Interviewer: What chemical problem does this site on the ASCH domain-containing protein from Acidithiobacillus pose?

Designer: It mixes nonpolar side chains with lysines, small polar groups and exposed backbone. A binder has to cover the greasy parts while compensating polar groups for the water they lose. Every structure and outcome here comes from prediction, not measurement.

Interviewer: The target sequence is: MPNSQKLLTQKRKEHPILFNSEMINAILSGRKTVTRRIAKGDLLKSPAGKPGDVLWVRETWMDLANTGIYDADGKPQRYAYGANCLPGSASDEARKDFGLKWKPSIHMPRDVCRLLLEVTDVRLERLQDISPEEARAEGCPTASLKDPVGWYRSLWQSIHGQASWDVDLNVWVIHFEVLR

The starting design, a 74-residue helical minibinder, is: MFDIDKIDIKDEAKKNQVEQLVESGEFTDEELEKIEELLKKLKDDEKIEDFIELLQFFKQTGDKDYALEFVEKN

Predicted complex (target, then binder):
């Protein structure tokens, strides 16, 4: 089919997306497969585009070029990511020993990105319509599984303010799968 | 002293978030004056969100230089 061959040769649209380190670790562990983003006013477009589009994840990062720092496998390590910087790790020691600074996620260029997500579904919903299953898929830690919606409410309030939950805003609900 | 009530941010959640992040940060009086001047004129939601991310980065790492650089450039 001509359309099938054309699809195989076309680039997917890419959109940047920001996650904090806790959410990145939830994605990497497989706990997080959905994210919610506030829908502005009368917006007709989601910030993640549509199913089939790609999200490239921006995160706190560090450039280790020319430091001579090696990963656990003995290979030169070019970048460190805040989500993986455990106390005493090579990247933690490099930061302290070499006076290196973390760089913010909004400054991370595309070629530093290590985590790509494929958008599988996009819906517009009310914030408080989240189900326990969906709250678990937002990255609920094991310790909070008895009340995943309560955990998600606390997370939402920590990001958007204490009053933000009760407003019950419209949100884009973006489902995704890890590509790499 | 930083006065969030004089800042023209229409989204109340973002306004409160900016206030809490700025007040919890250890900015000097001169830095606070520059931040207030920026927020009086900054209307672009995307830039406000970027500034919030840099304030959160400051809270996470202790490094306020990127937030202050943003203020100077905008």
């Amino acid at each position: 089919m001509p359309n099938s061959q054309k699809l195989l040769t076309q680039k997917r649209k890419e959109h940047p997306i920001l996650f904090n380190s806790e959410m990145i670790n939830a994605i990497l562990s497989g706990r997080k497969t959905v994210t919610r983003r506030i829908a502005k006013g009368d917006l007709l477009k989601s910030p993640a585009g549509k199913p089939g589009d790609v999200l490239w994840v921006r995160e706190t990062w560090m450039d280790l070029a020319n430091t001579g720092i090696y990963d656990a496998d003995g290979k030169p390590q070019r970048y460190a990511y805040g989500a993986n910087c455990l106390p005493g790790s090579a990247s933690d020691e490099a930061r302290k020993d070499f006076g290196l600074k973390w760089k913010p996620s909004i400054h991370m260029p595309r070629d530093v990105c290590r985590l790509l997500l494929e958008v599988t579904d996009v819906r517009l919903e009310r914030l408080q319509d989240i189900s326990p299953e969906e709250a678990r898929a937002e990255g609920c830690p094991t310790a909070s599984l008895k009340d995943p919606v309560g955990w998600y409410r606390s997370l939402w309030q920590s990001i958007h303010g204490q009053a933000s939950w009760d407003v019950d805003l419209n949100v884009w609900v973006i489902h995704f799968e890890v590509l790499r | 002293m930083f006065d969030i009530d004089k800042i023209d941010i229409k989204d109340e959640a973002k306004k409160n978030q900016v206030e809490q992040l700025v007040e919890s940060g250890e900015f000097t009086d001169e830095e606070l004056e520059k931040i207030e001047e920026l927020l009086k004129k900054l209307k672009d939601d995307e830039k406000i969100e970027d500034f919030i991310e840099l304030l959160q980065f400051f809270k996470q790492t202790g490094d306020k230089d990127y937030a202050l650089e943003f203020v100077e450039k905008n």

Would a binder with Y to N at position 66 outcompete it?

Designer: No, it is predicted to lose badly. The binder's Y66, on helix 4, rests against target P104 and H107, and with asparagine no reliable binding arrangement emerges. A small amide probably cannot replace the ring's broad surface.

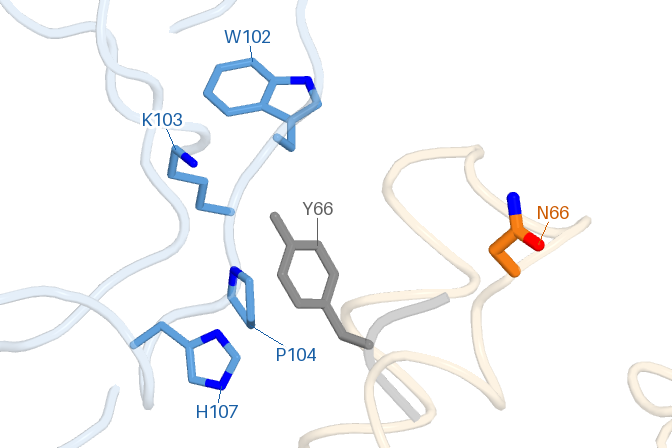
Y to N at position 66, overlaid on the earlier pose, with the old side chain gray, the new one orange and target W102, K103, P104 and H107 blue. Here and below, any dashes link polar atoms that lie close in one sampled model; the text goes by what most predictions agree on, which may be fewer bonds.

Interviewer: Is binding preserved with F to M at position 57?

Designer: No, predicted binding falls sharply. F57, on binder helix 3, lies along target W102, K103 and P104, while the methionine variant cannot be placed with confidence. This stretch may prefer a flat ring to a flexible chain.

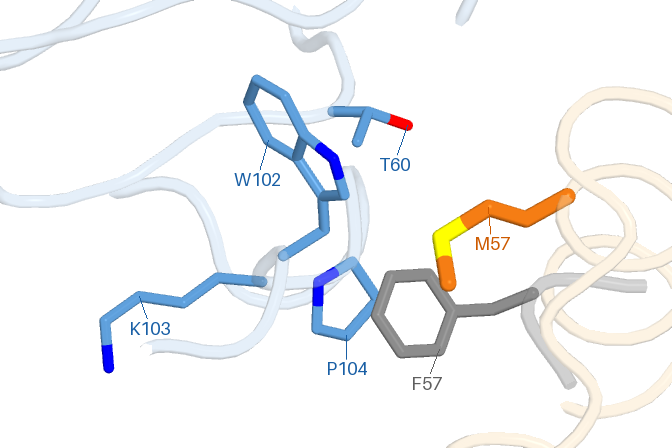
F to M at position 57, beside target W102, K103 and P104.

Interviewer: Does pairing Q to H at position 20 with F to H at position 57 favour or disfavour binding?

Designer: It favours predicted binding, giving the best design so far. On helix 1, Q20 has no steady partner, whereas H20 touches target S158 and G161 and hydrogen bonds to the S158 backbone. H57 keeps the phenylalanine's contacts and adds a hydrogen bond to the target's W102 backbone. Binder K59 also gains a bond to the S158 backbone. Histidine offers both a ring and polar nitrogens, though neither mutation can be credited alone.

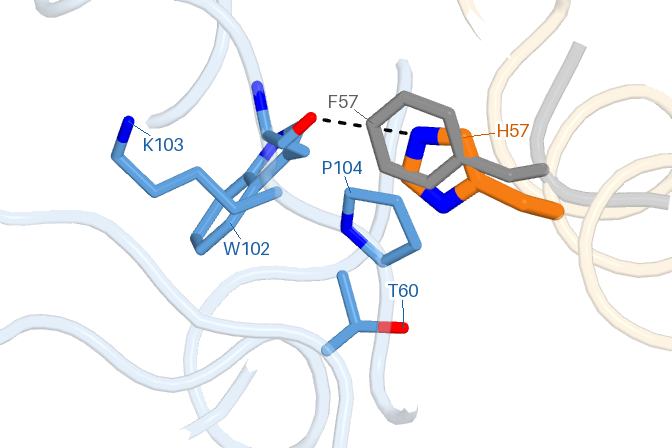
F to H at position 57, beside target W102, K103 and P104.

Interviewer: How would binding shift if that design took on K to W at position 59?

Designer: It is expected to weaken greatly. The lysine's hydrogen bond to the target's S158 backbone disappears, and tryptophan finds no lasting contact in exchange.

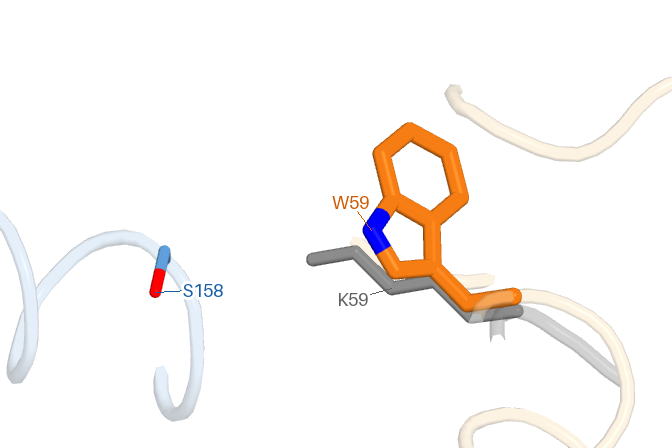
K to W at position 59, near target S158.

Interviewer: Would K to Y at position 59 outcompete the best design so far?

Designer: No, it is predicted to lose, though less heavily than tryptophan. Tyrosine also gives up target S158 without finding another partner. Lysine's long, amine-tipped chain seems to reach that backbone better than either ring.

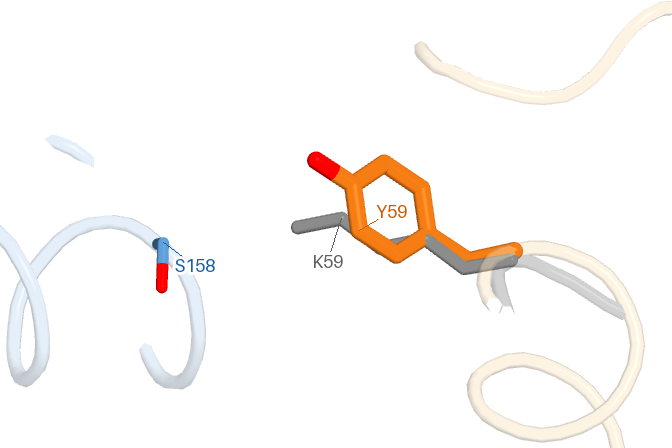
K to Y at position 59, near target S158.

Interviewer: Is binding preserved with Q to E at position 60?

Designer: Preserved and improved in the prediction, so this mutation is carried forward. Binder Q60 hydrogen bonds to target S21, while E60 bonds to both S21 and the target's T60. A carboxylate plausibly suits the pair because both its oxygens can accept bonds from hydroxyls.

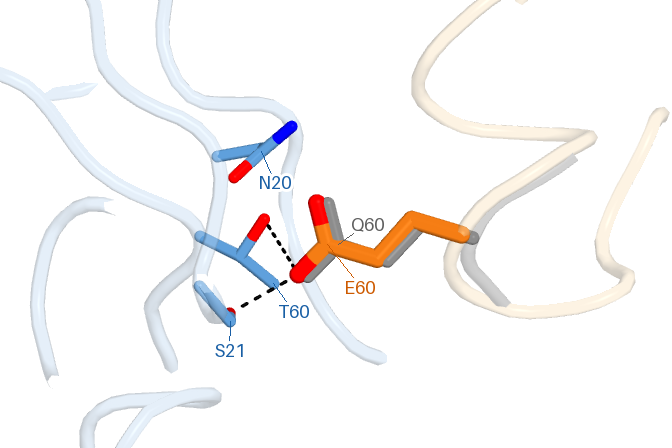
Q to E at position 60, with target N20, S21 and T60.

Interviewer: Does F to Y at position 58 favour or disfavour binding?

Designer: It does neither, as modelled. Neither ring engages the target steadily, so the added hydroxyl appears to offer nothing. F58 stays.

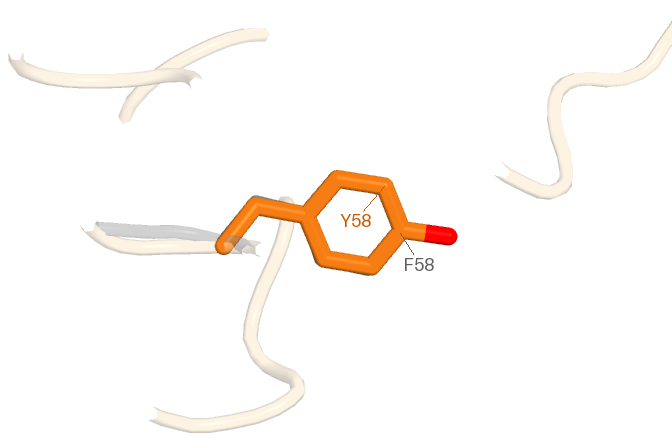
F to Y at position 58, with no target residue close enough to draw.

Interviewer: How would binding shift with E to Q at position 49 and H to R at position 57?

Designer: It is predicted to weaken severely. Binder E49 forms a salt bridge with target K40, and H57 bonds to the W102 backbone, but the variant has no dependable fit. Losing the charge, losing the ring or bringing arginine near target lysines could each contribute.

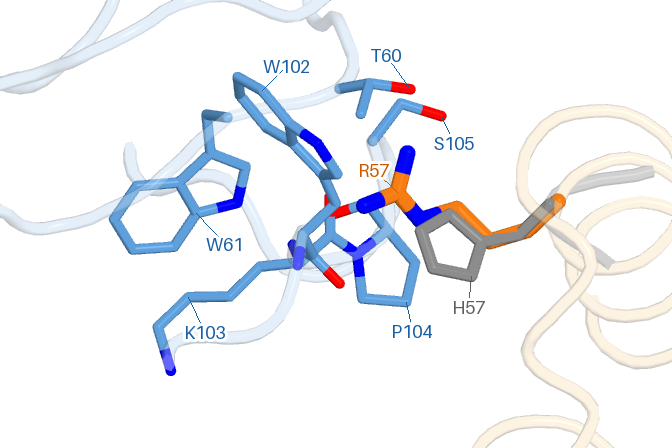
H to R at position 57, overlaid on the earlier pose near target W102, K103 and P104.

Interviewer: Would N to I at position 16 outcompete the best design so far?

Designer: Yes, the prediction is that it would, and I16 is kept. Asparagine only grazes target H160, whereas isoleucine settles against target G161, A163 and S164. Those small residues probably leave room for a branched nonpolar side chain.

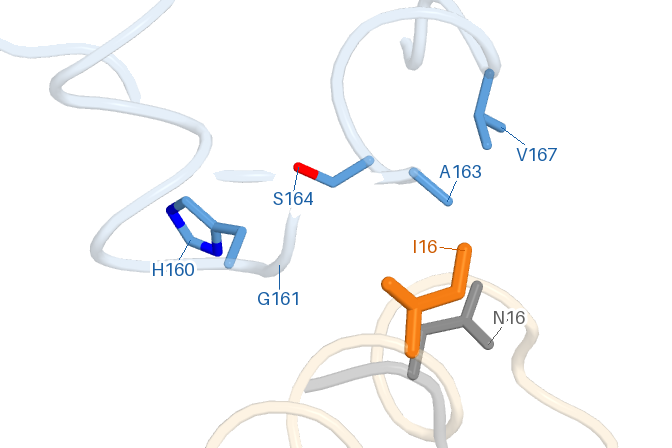
N to I at position 16, with target H160, G161, A163 and S164.

Interviewer: Is binding preserved with K to R at position 41 and Q to L at position 56?

Designer: No, computed binding is much reduced. K41, on binder helix 2, has no regular target contact, while Q56 hydrogen bonds to the target's I159 backbone. With both replaced, the binder's placement becomes uncertain, and this trial alone cannot say why.

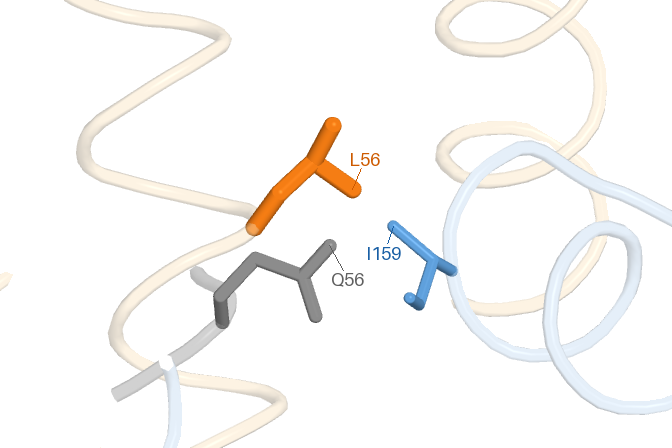
Q to L at position 56, overlaid on the earlier pose near target I159.

Interviewer: Does H to L at position 20 with E to M at position 53 favour or disfavour binding?

Designer: It disfavours predicted binding. L20 loses the backbone bond to target S158 and merely skims Q157 through G161. Binder I16 also loses its packing, although Q17 gains some against target I159. M53 touches target L18 and I106 just as E53 does, so the contacts point toward helix 1, without isolating the cause.

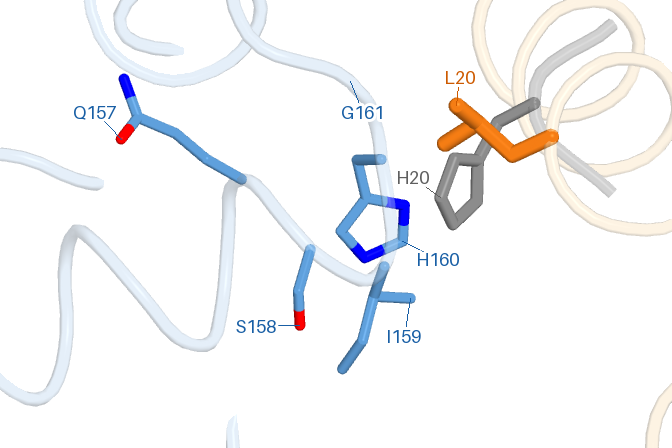
H to L at position 20, along target Q157 through G161.

Interviewer: How would binding shift with E to D at position 53 and K to E at position 59?

Designer: It is expected to drop steeply, and no convincing complex emerges. Aspartate may be too short to cover target L18 and I106 as E53 does, and glutamate cannot donate the lysine's hydrogen bond to target S158. Either or both could matter.

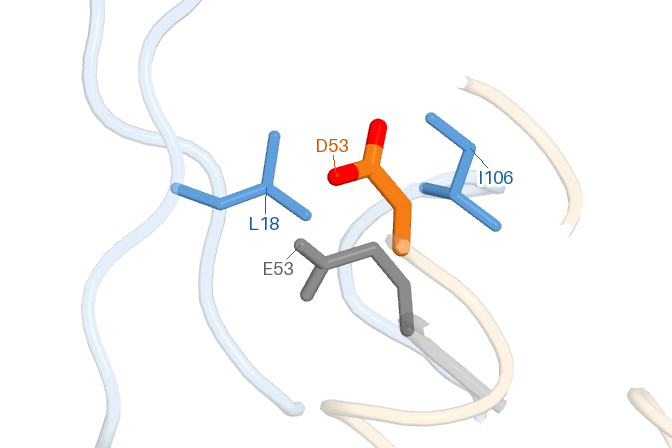
E to D at position 53, with target L18 and I106.

Interviewer: Would Q to G at position 56 with T to I at position 61 outcompete the best design so far?

Designer: No, it is predicted to lose by a wide margin. Q56 bonds to target I159 and T61 leans on target W102, while the variant finds no clear docking position. Glycine may loosen helix 3, or isoleucine may crowd W102.

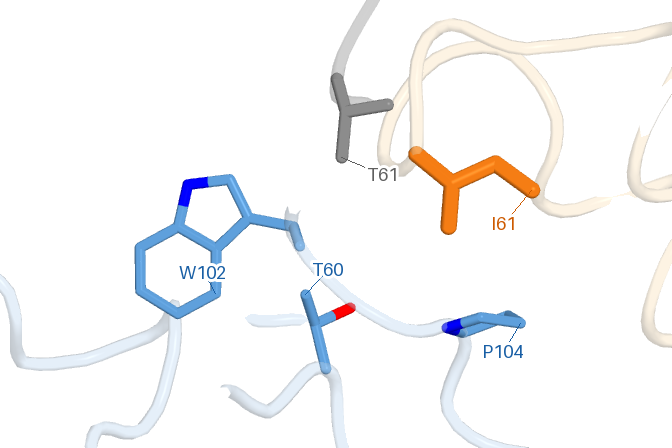
T to I at position 61, with target T60, W102 and P104.

Interviewer: Is binding preserved with Q to L at position 56 alone?

Designer: Yes, essentially preserved in the prediction, though Q56 stays. Leucine gives up the backbone bond and just brushes target I159. Binder I16 loses some packing, K59 trades its bond to target S158 for simple contact, and binder D50 gains contact with I106. The Q56 bond therefore looks dispensable, suggesting that the earlier loss involves R41 or the combination, which the contacts do not explain.

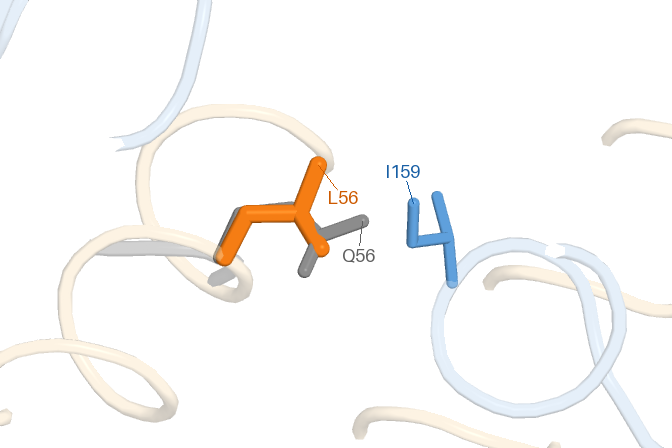
Q to L at position 56, beside target I159.

Interviewer: Does L to M at position 54 with E to Q at position 60 favour or disfavour binding?

Designer: It strongly disfavours modelled binding. L54 covers target P104 and I106, while M54 shifts to I106 and H107. Q60 touches target N20, without the bonds to S21 and T60. Undoing the earlier gain at position 60 probably contributes, but methionine's share is unknown.

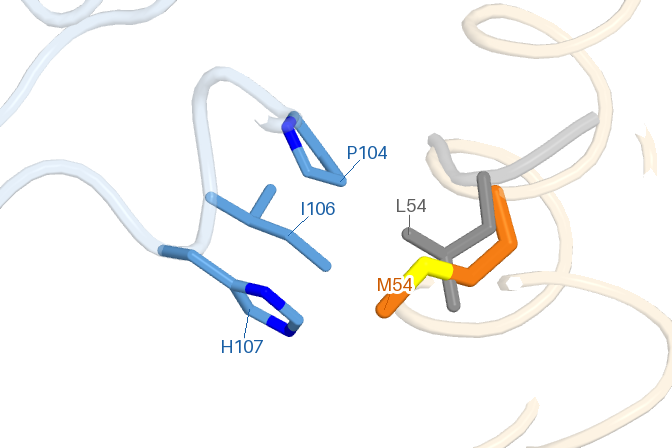
L to M at position 54, with target P104, I106 and H107.

Interviewer: How would binding shift with D to E at position 50 and D to F at position 65?

Designer: Predicted binding hardly shifts, and neither mutation is kept. D50 scarcely reaches target I106, while the longer E50 lies against it and hydrogen bonds to H107. F65 replaces a salt bridge to target K101 with packing, and binder Y66 loses contact with H107. Gains and losses may cancel.

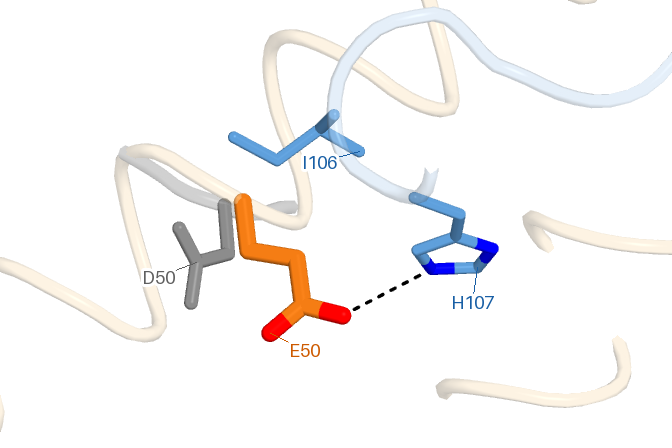
D to E at position 50, with target I106 and H107.

Interviewer: Would E to N at position 12 outcompete the best design so far?

Designer: Plausibly not; their predictions look evenly matched, so E12 stays. Glutamate has no consistent partner, and asparagine makes only glancing contact with target V167.

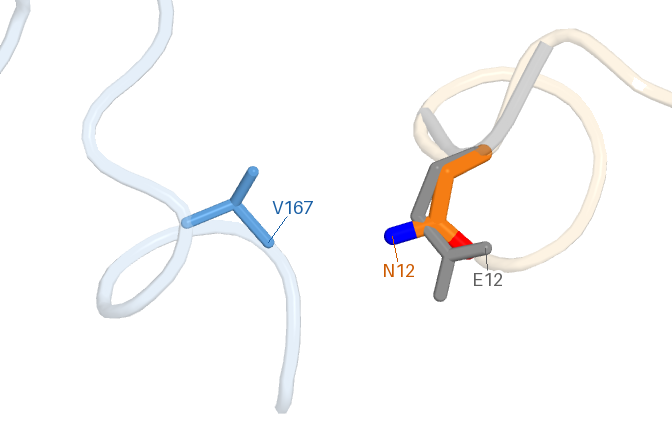
E to N at position 12, near target V167.

Interviewer: Is binding preserved with S to N at position 24?

Designer: Yes, computed binding is essentially unchanged, and S24 stays. Neither side chain holds a contact with the target.

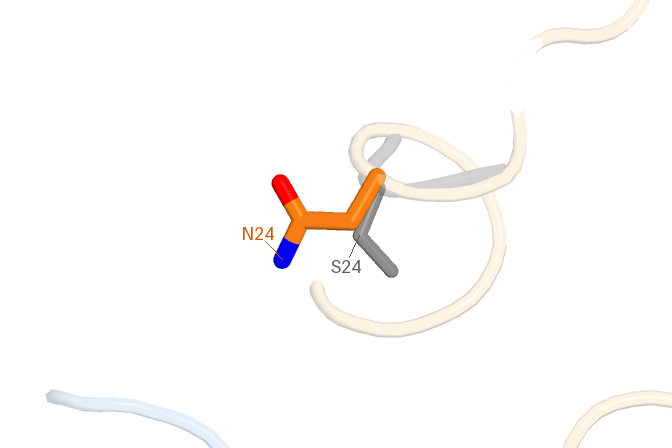
S to N at position 24, with no target residue close enough to draw.

Interviewer: Which design is best overall?

Designer: The one with N to I at position 16, Q to H at position 20, F to H at position 57 and Q to E at position 60. It is predicted to bind far better than the start, with a confidently modelled interface.

Its sequence is: MFDIDKIDIKDEAKKIQVEHLVESGEFTDEELEKIEELLKKLKDDEKIEDFIELLQHFKETGDKDYALEFVEKN

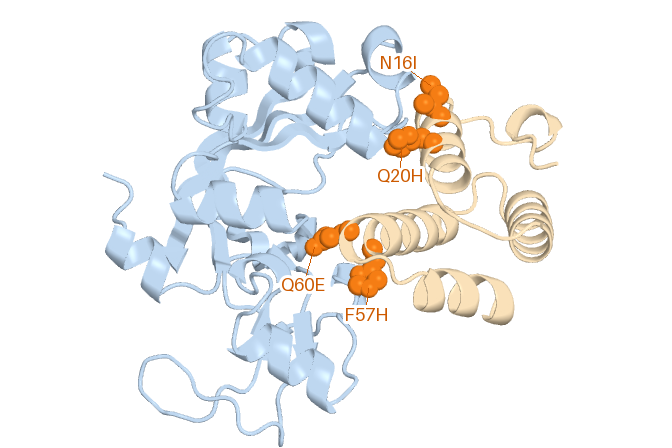
The whole final complex, with the target pale blue, the binder pale orange and side chains that differ from the start as orange spheres.

Interviewer: What does this target want from a binder?

Designer: The predictions favour close packing combined with well-placed hydrogen bonds. On binder helix 3, that means a ring at 57 along target W102 to P104, lysine at 59 for the S158 backbone, and glutamate at 60 for S21 and T60. On helix 1, they favour nonpolar I16 and, tried together with H57, the hydrogen-bonding ring of H20. On helix 4, they favour aromatic Y66 against target P104 and H107.

Binder E53 and L54 cover the patch around target I106, while binder E49 pairs with target K40, and D63 and D65 with K101, though none of these is tested alone. The predictions argue against aromatics at 59, methionine at 57 and asparagine at 66, and suggest little gain from conservative mutations at 24 or 58, which make no steady contact with the target.